Tuning a minibinder against coatomer subunit zeta

Target, coatomer subunit zeta: MDGFMMDIIKGMCIMDNDGNRILAKYYDKNILSTLKEQKAFEKNLFNKTHRSNTEIIMLDGLTCVYKSNVDLFFYVMGNAYENELILLSVLNCLYDSISLILKKNVEKRLVLDNLEIIMLAFDEICDGGWVYI

Starting binder, 69 residues: MSEEERRRARRMRILELLMKMAGPNPSEKDKEEAVEALAQLMKPREPPKSDDEIRKEAKKLLKEVMKQQ

Folding the sequences together gives this model.
Amino acid sequence: MDGFMMDIIKGMCIMDNDGNRILAKYYDKNILSTLKEQKAFEKNLFNKTHRSNTEIIMLDGLTCVYKSNVDLFFYVMGNAYENELILLSVLNCLYDSISLILKKNVEKRLVLDNLEIIMLAFDEICDGGWVYI
Amino acid sequence: MSEEERRRARRMRILELLMKMAGPNPSEKDKEEAVEALAQLMKPREPPKSDDEIRKEAKKLLKEVMKQQ
Repeated sequence: MDGFMMDIIKGMCIMDNDGNRILAKYYDKNILSTLKEQKAFEKNLFNKTHRSNTEIIMLDGLTCVYKSNVDLFFYVMGNAYENELILLSVLNCLYDSISLILKKNVEKRLVLDNLEIIMLAFDEICDGGWVYI
Repeated sequence: MSEEERRRARRMRILELLMKMAGPNPSEKDKEEAVEALAQLMKPREPPKSDDEIRKEAKKLLKEVMKQQ
């Protein structure tokens, strides 16, 4: 059965407990395409999510799914009204793979110490915002 | 470099780094965990393939990486 690629993912990022970026990739040429826009979005996103038990938020026309650990916040962003189950699947694949890479020790220090493989993991999961449906 | 060649090189680099993290004498468990980590990363891009097929592909790449060391 043939699959097809769609431009679903608009960005992915990891932030620390202060809402500072550790790693981010944004894939759309027109949405969050400048560092200024990205930083403003990330600040607003962190402020609305870091004390919340919800795993999904709609912000600035994007659907954002997220997962936290002790000192890290993982985010996957798609267009508004995207199928959140696809975004959650990508988020879970990202988190679970990083957990395997770091031997279940998912924390800021180890992410920073191993940033090359984490960056490669980002690119392997989502290159240019495309995933299969 | 083509997209396929770039993707393959990235996957091999991921495995190379995982084996370096495991140390000079990786156990069979270390190799299995590296295969699983790469397979998990491949899943969003390989939906027509089963998890077993994805794991088999990742294991083939690991064998290639280990031969270069």

The mostly helical site combines hydrophobic target residues (Leu100, Ile101, Ile117, Leu120, Ile125) with acidic ones (Glu116, Glu124, Asp127) and a strand carrying Val131 and Tyr132. The binder meets it with two helices and the loop after helix 2.

All structures and outcomes here are computational predictions, not measurements. Each design mutates the template, the best binder so far.

Problem: Binder Arg10, in helix 1, lies against target Leu120 and Asp123 and forms salt bridges with Glu124 and Asp127. Binder Ala37, in helix 2, touches target Leu100. What do R10G and A37G do?

Solution: Predicted affinity falls, and the template stays. Gly10 makes no lasting contact, and Gly37 only grazes target Leu100. Lost charge pairing, lost packing and glycine's tendency to loosen helices may all contribute.

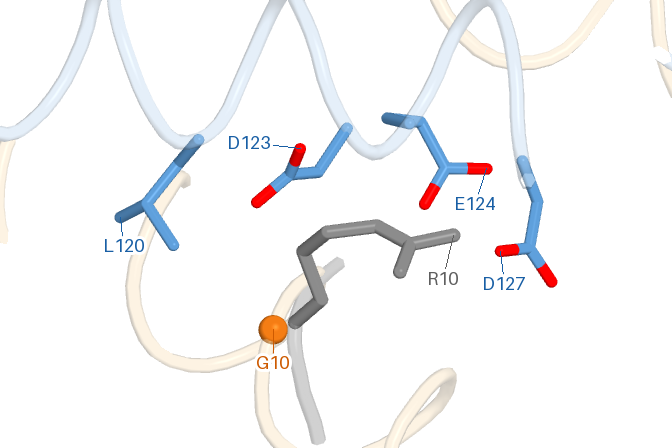
R10G near target Leu120, Asp123, Glu124 and Asp127, with the old side chain gray, the new one orange and target residues blue. The close-ups each come from a single predicted structure, whose polar contacts are dashed; only those that persist from model to model count as bonds in the text.

Problem: Binder Glu3, in helix 1, sits near the like-charged target Asp127. Binder Arg45, ending helix 2, brushes target residues 124–127, Trp130 and Tyr132. How do E3P and R45Q fare?

Solution: Predicted affinity is about unchanged, so neither is kept. Pro3 has no steady contact, while Gln45 hydrogen-bonds to the backbone of target Ile125 and Trp130. Looser packing at binder Glu36 and Gln40 may offset any gain.

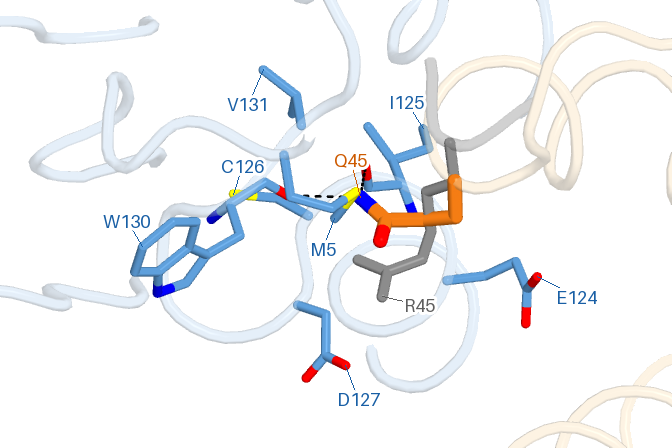
R45Q beside target Glu124, Ile125, Asp127 and Trp130.

Problem: Binder Met21, in helix 1, rests on target Ile101. What follows from M21I?

Solution: Predicted affinity falls sharply, and the mutation is dropped. No reliable bound arrangement emerges, so there are no new contacts to read. Isoleucine branches next to the backbone and may not fit where flexible methionine does.

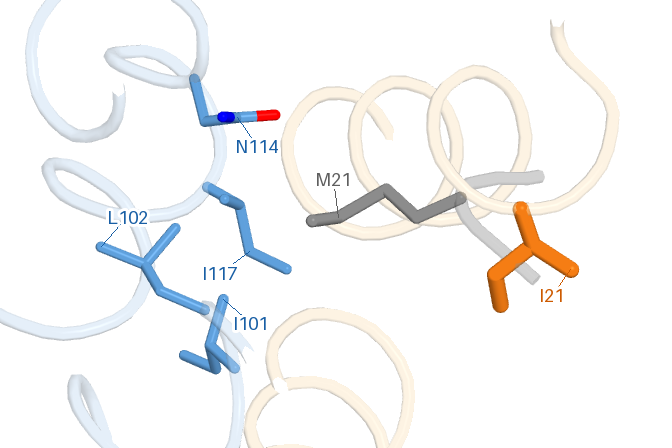
M21I laid onto the template's pose, near target Ile101, Leu102, Asn114 and Ile117.

Problem: Binder Met21 touches target Ile101, while binder Leu41, in helix 2, nestles among target Ser97, Ala121, Glu124 and Ile125. What about M21F with L41Y?

Solution: This design is expected to be a much weaker binder and is discarded. It cannot be placed on the target with confidence. Either aromatic ring could crowd the interface, but their effects cannot be separated.

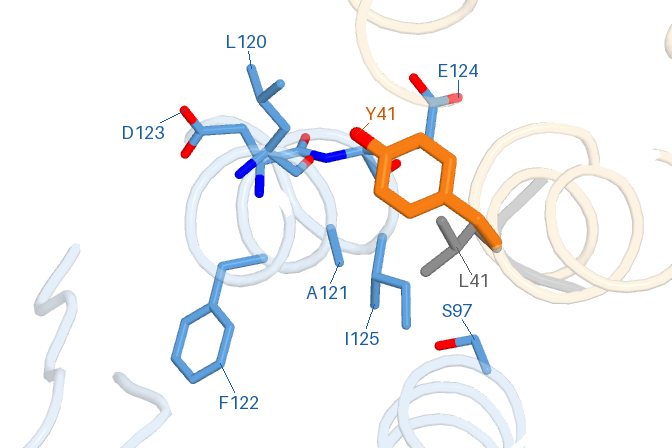
L41Y laid onto the template's pose, near target Ser97, Ala121, Glu124 and Ile125.

Problem: Binder Met12, in helix 1, has no steady target contact. Binder Pro44, late in helix 2, touches target Cys93 and Ile125 and shares a backbone hydrogen bond with Tyr132. What do M12L and P44F bring?

Solution: Predicted affinity rises, and both mutations enter the template. Phe44 keeps the backbone bond and covers target Ser89, Val90, Cys93 and Val131. Binder Arg45 gains contact with target Glu124 and the Trp130 backbone. The ring probably helps by burying a largely nonpolar patch, although Leu12, still without a target partner, could act indirectly.

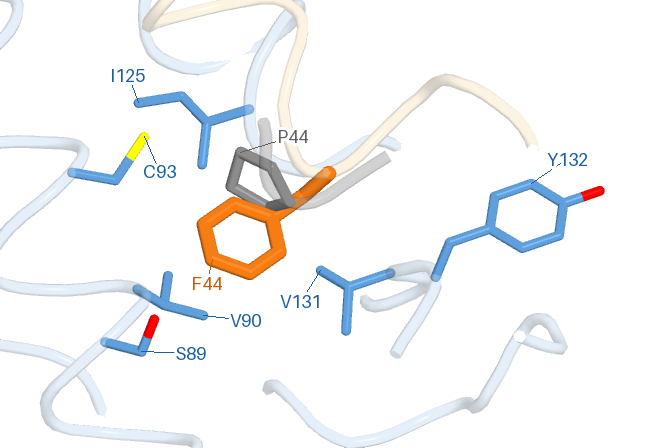
P44F among target Ser89, Val90, Cys93, Val131 and Tyr132.

Problem: In helix 2, binder Glu36 now grazes target Leu100. Binder Arg45 touches target Glu124, Ile125 and Asp127 and bonds to the Trp130 backbone. How do E36M and R45Q compare?

Solution: Predicted affinity holds level, and the template stays. Met36 also just skims target Leu100. Gln45 bonds to the backbone of target Ile125 and Trp130 but gives up packing against Glu124, plausibly an even trade.

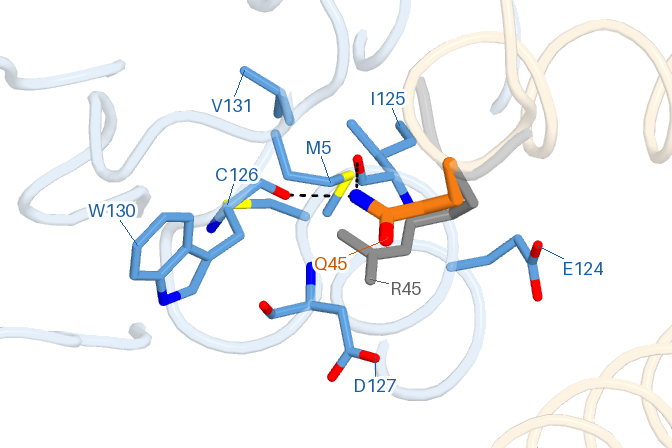
R45Q near target Glu124, Ile125, Asp127 and Trp130.

Problem: Binder Phe44 covers target Ser89, Val90, Cys93 and Val131, and binder Glu46, in the loop, brushes target Tyr132. What happens with F44Y and E46D?

Solution: Predicted affinity hardly moves, so neither is kept. Tyr44 hydrogen-bonds to target Ser89 but leaves Val90 and Val131, perhaps balancing a polar gain against a nonpolar loss. Binder Asp46 has no lasting contact.

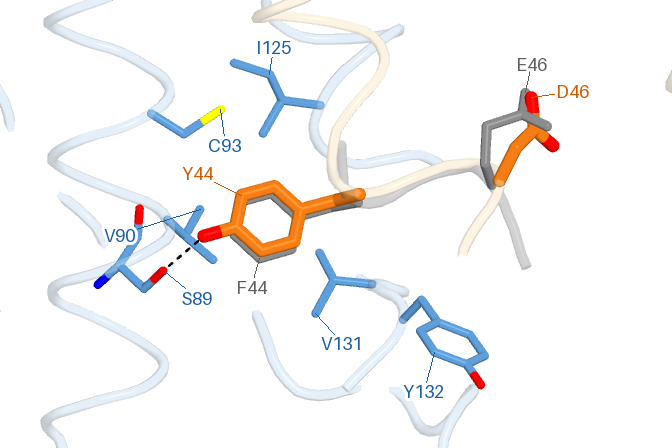
F44Y and E46D with target Ser89, Val90, Cys93, Val131 and Tyr132.

Problem: Binder Gln40, in helix 2, touches target Cys93 and Ser97, and binder Phe44 covers the patch around target Val90. What results from Q40K with the reversal F44P?

Solution: The design is expected to bind about as well as the template, which stays. Pro44 returns to target Cys93 and Ile125, while Lys40 lies along target Asp96, Ser97 and Leu100. Lysine near an acid, or added packing elsewhere, may compensate for the ring; alternatively, the ring's own contribution may be modest.

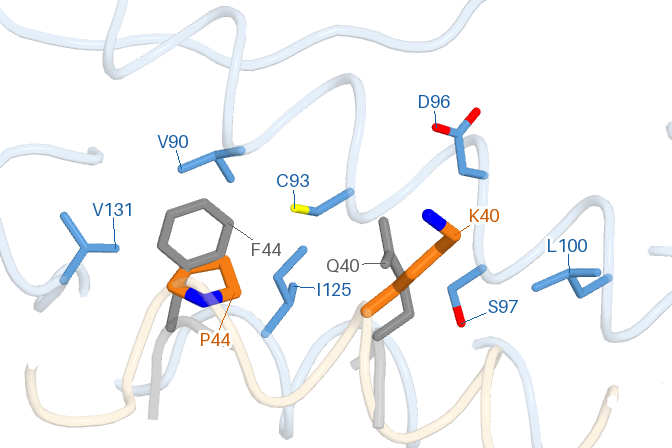
F44P and Q40K with target Val90, Cys93, Asp96, Ser97 and Leu100.

Problem: Binder Gln40 meets target Cys93 and Ser97. What does Q40H do alone?

Solution: Predicted affinity is similar, and glutamine remains. His40 leans on target Leu100 instead, suggesting that this position can exchange partners at little cost.

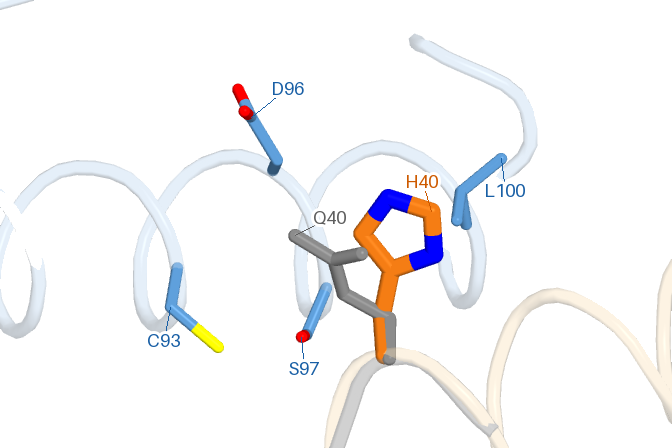
Q40H beside target Cys93, Asp96, Ser97 and Leu100.

Problem: Binder Met21 rests on target Ile101, and binder Phe44 on the patch around target Val90. How does M21Q fare with F44P?

Solution: Predicted affinity is lower, and both are dropped. Gln21 swaps packing against target Ile101 for a hydrogen bond to Asn114, and Pro44 retreats to target Cys93 and Ile125. Reduced hydrophobic contact is a likely cause, though neither mutation can be blamed alone.

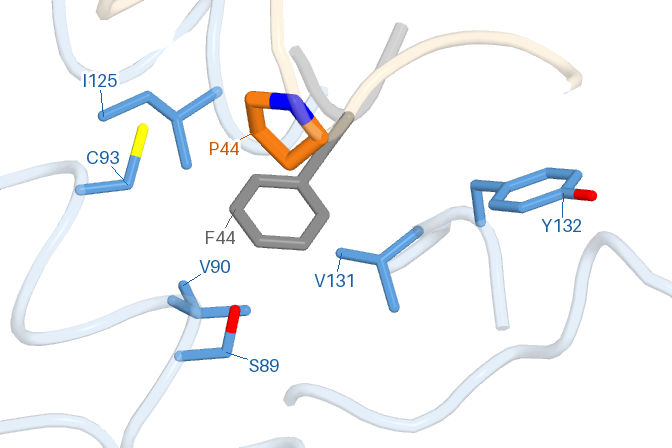
F44P near target Ser89, Val90, Cys93, Ile125 and Val131.

Problem: Binder Gln40 touches target Cys93 and Ser97, and binder Leu41 touches target Ser97, Ala121, Glu124 and Ile125. What do Q40E and L41I change?

Solution: Predicted affinity stays about the same, as does the choice of template. Glu40 lies against target Asp96, Ser97 and Leu100, bringing like charges together. Ile41 meets target Ile101, Ala121 and Glu124, so an aliphatic residue of leucine's size appears to fit.

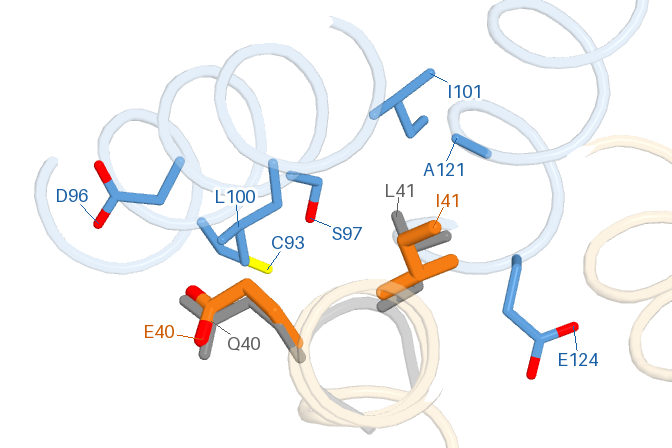
L41I and Q40E with target Asp96, Ser97, Ile101, Ala121 and Glu124.

Problem: Binder Pro48, in the loop, lies against target Asp2 and Gly3. What is the effect of P48H?

Solution: The design is expected to be a stronger binder and becomes the template. His48 has no steady target contact, and binder Arg45 loses its bond to target Trp130. The contacts do not explain this gain.

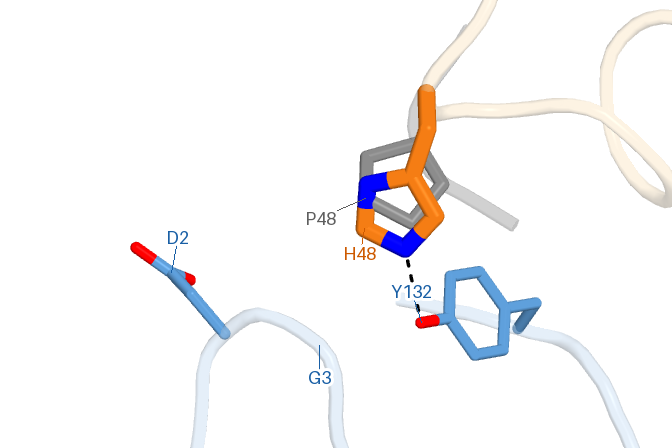
P48H with target Asp2, Gly3 and Tyr132.

Problem: Binder Pro47, also in the loop, rests on target Tyr132. What does P47G do?

Solution: Predicted affinity is essentially unchanged, and proline stays. Gly47 only skims the tyrosine, while binder Arg45 regains its bond to target Trp130, possibly making up the difference.

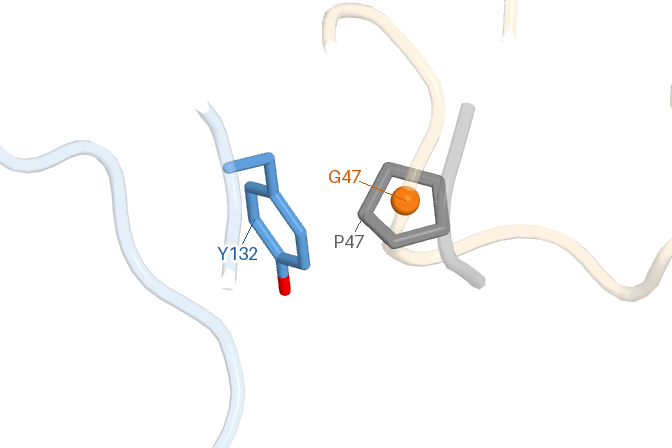
P47G beside target Tyr132.

Problem: Binder Glu3 remains near target Asp127, and binder Ala37 touches target Leu100. How do E3H and A37I fare?

Solution: Predicted affinity holds steady, so neither is kept. His3 has no lasting contact, and Ile37 reaches target Leu100 and Ile101. Binder Ile14 and Gln40 lose contact with target Ile117 and Ser97, respectively, so the extra bulk may simply redistribute packing.

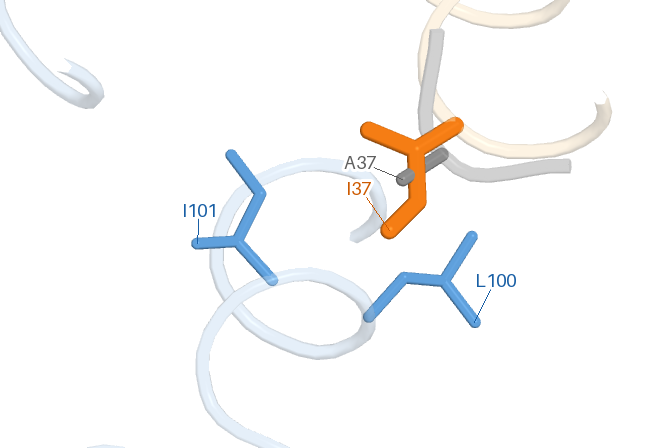
A37I beside target Leu100 and Ile101.

Problem: Binder Gln40 now touches target Ser97 and Leu100, while binder Lys49, in the loop, has no steady partner. What about Q40L and K49L?

Solution: Comparable binding is predicted, and the template stays. Leu40 lies against target Cys93, Asp96 and Ser97, a partly polar surface that may offer leucine little reward. Binder Leu49 finds no partner either.

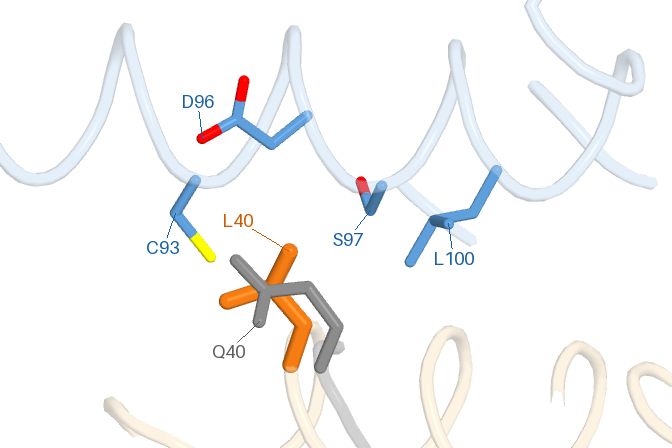
Q40L near target Cys93, Asp96, Ser97 and Leu100.

Problem: Binder Met21 now touches target Ile101 and Asn114. What follows from M21R?

Solution: Predicted affinity is about equal, and methionine remains. Arg21 hydrogen-bonds to target Asn114 and the Ile101 backbone, while binder Ile14 and Leu18 lose some packing. Arginine's long, flexible chain may fit much as methionine's does, with the new bonds covering the loss.

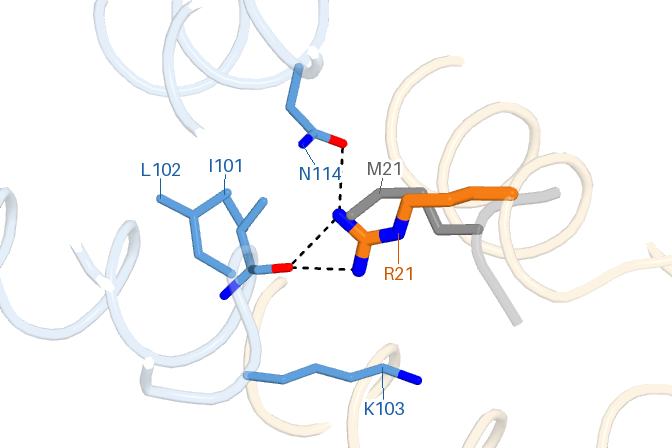
M21R among target Ile101, Leu102, Lys103 and Asn114.

Problem: Binder Gln40 rests on target Ser97 and Leu100. What does Q40L do by itself?

Solution: Predicted affinity shows no clear change, and the mutation is not kept. Leu40 touches target Asp96 and Ser97, again suggesting little benefit from a hydrophobic side chain here.

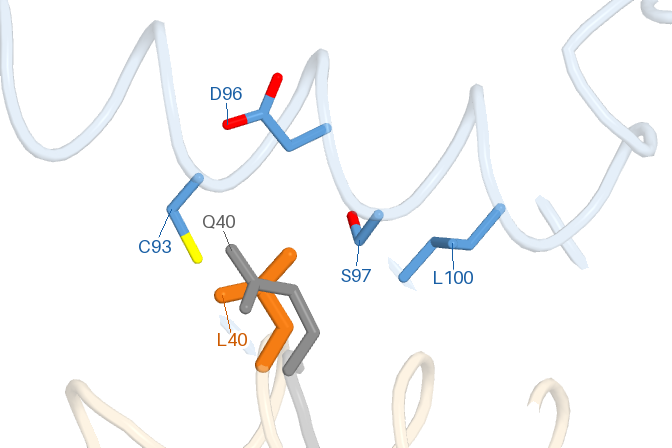
Q40L with target Cys93, Asp96, Ser97 and Leu100.

Problem: Binder Ala37 touches target Leu100, and binder Arg45 touches target Glu124. How do A37I and R45Q work together?

Solution: Predicted affinity stays level, and neither is adopted. Ile37 adds target Ile101, and Gln45 bonds to the backbone of target Ile125 and Trp130. Binder Ile14 again loses target Ile117, so gains and losses may cancel.

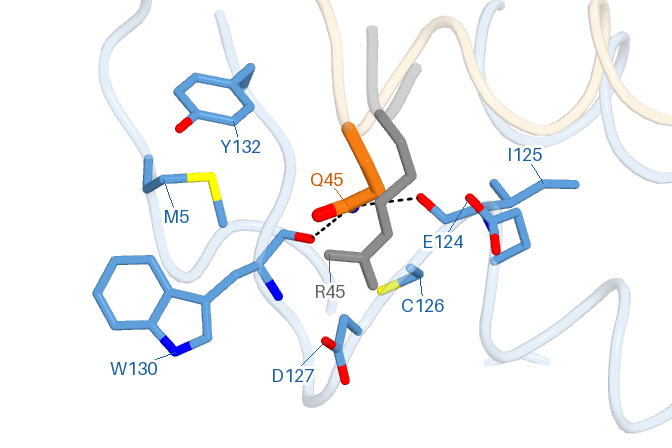
R45Q near target Glu124, Ile125, Trp130 and Tyr132.

The best design overall carries M12L, P44F and P48H. Its predicted affinity is higher than the starting binder's, and its interface is modelled with confidence.

Final binder: MSEEERRRARRLRILELLMKMAGPNPSEKDKEEAVEALAQLMKFREPHKSDDEIRKEAKKLLKEVMKQQ

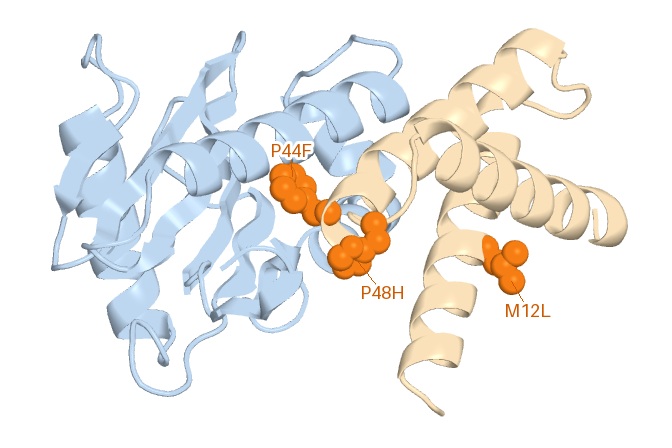
The final complex, with the target pale blue, the binder pale orange and the side chains changed by M12L, P44F and P48H as orange spheres.

The predictions favor a hydrophobic core bordered by complementary charges. Binder Ile14, Leu17, Leu18 and Met21 cover the surface around target Ile101 and Ile117. Binder Arg6, Arg10, Arg11 and Arg13 pair with target Glu116, Glu124 and Asp127, and binder Asp30 and Glu33 with target Lys103. Most of these positions are never mutated, so their value is inferred from contacts.

On the binder, the predictions also favor a long, flexible side chain at 21 (methionine or arginine), a medium aliphatic one at 41 and, less certainly, an aromatic ring at 44. Histidine is preferred to proline at 48 for unclear reasons, while positions 40 and 45 accept the replacements tried without gain. The changes to avoid are isoleucine at 21, aromatic rings at 21 and 41 together, glutamine at 21 with proline at 44, and glycines at both 10 and 37.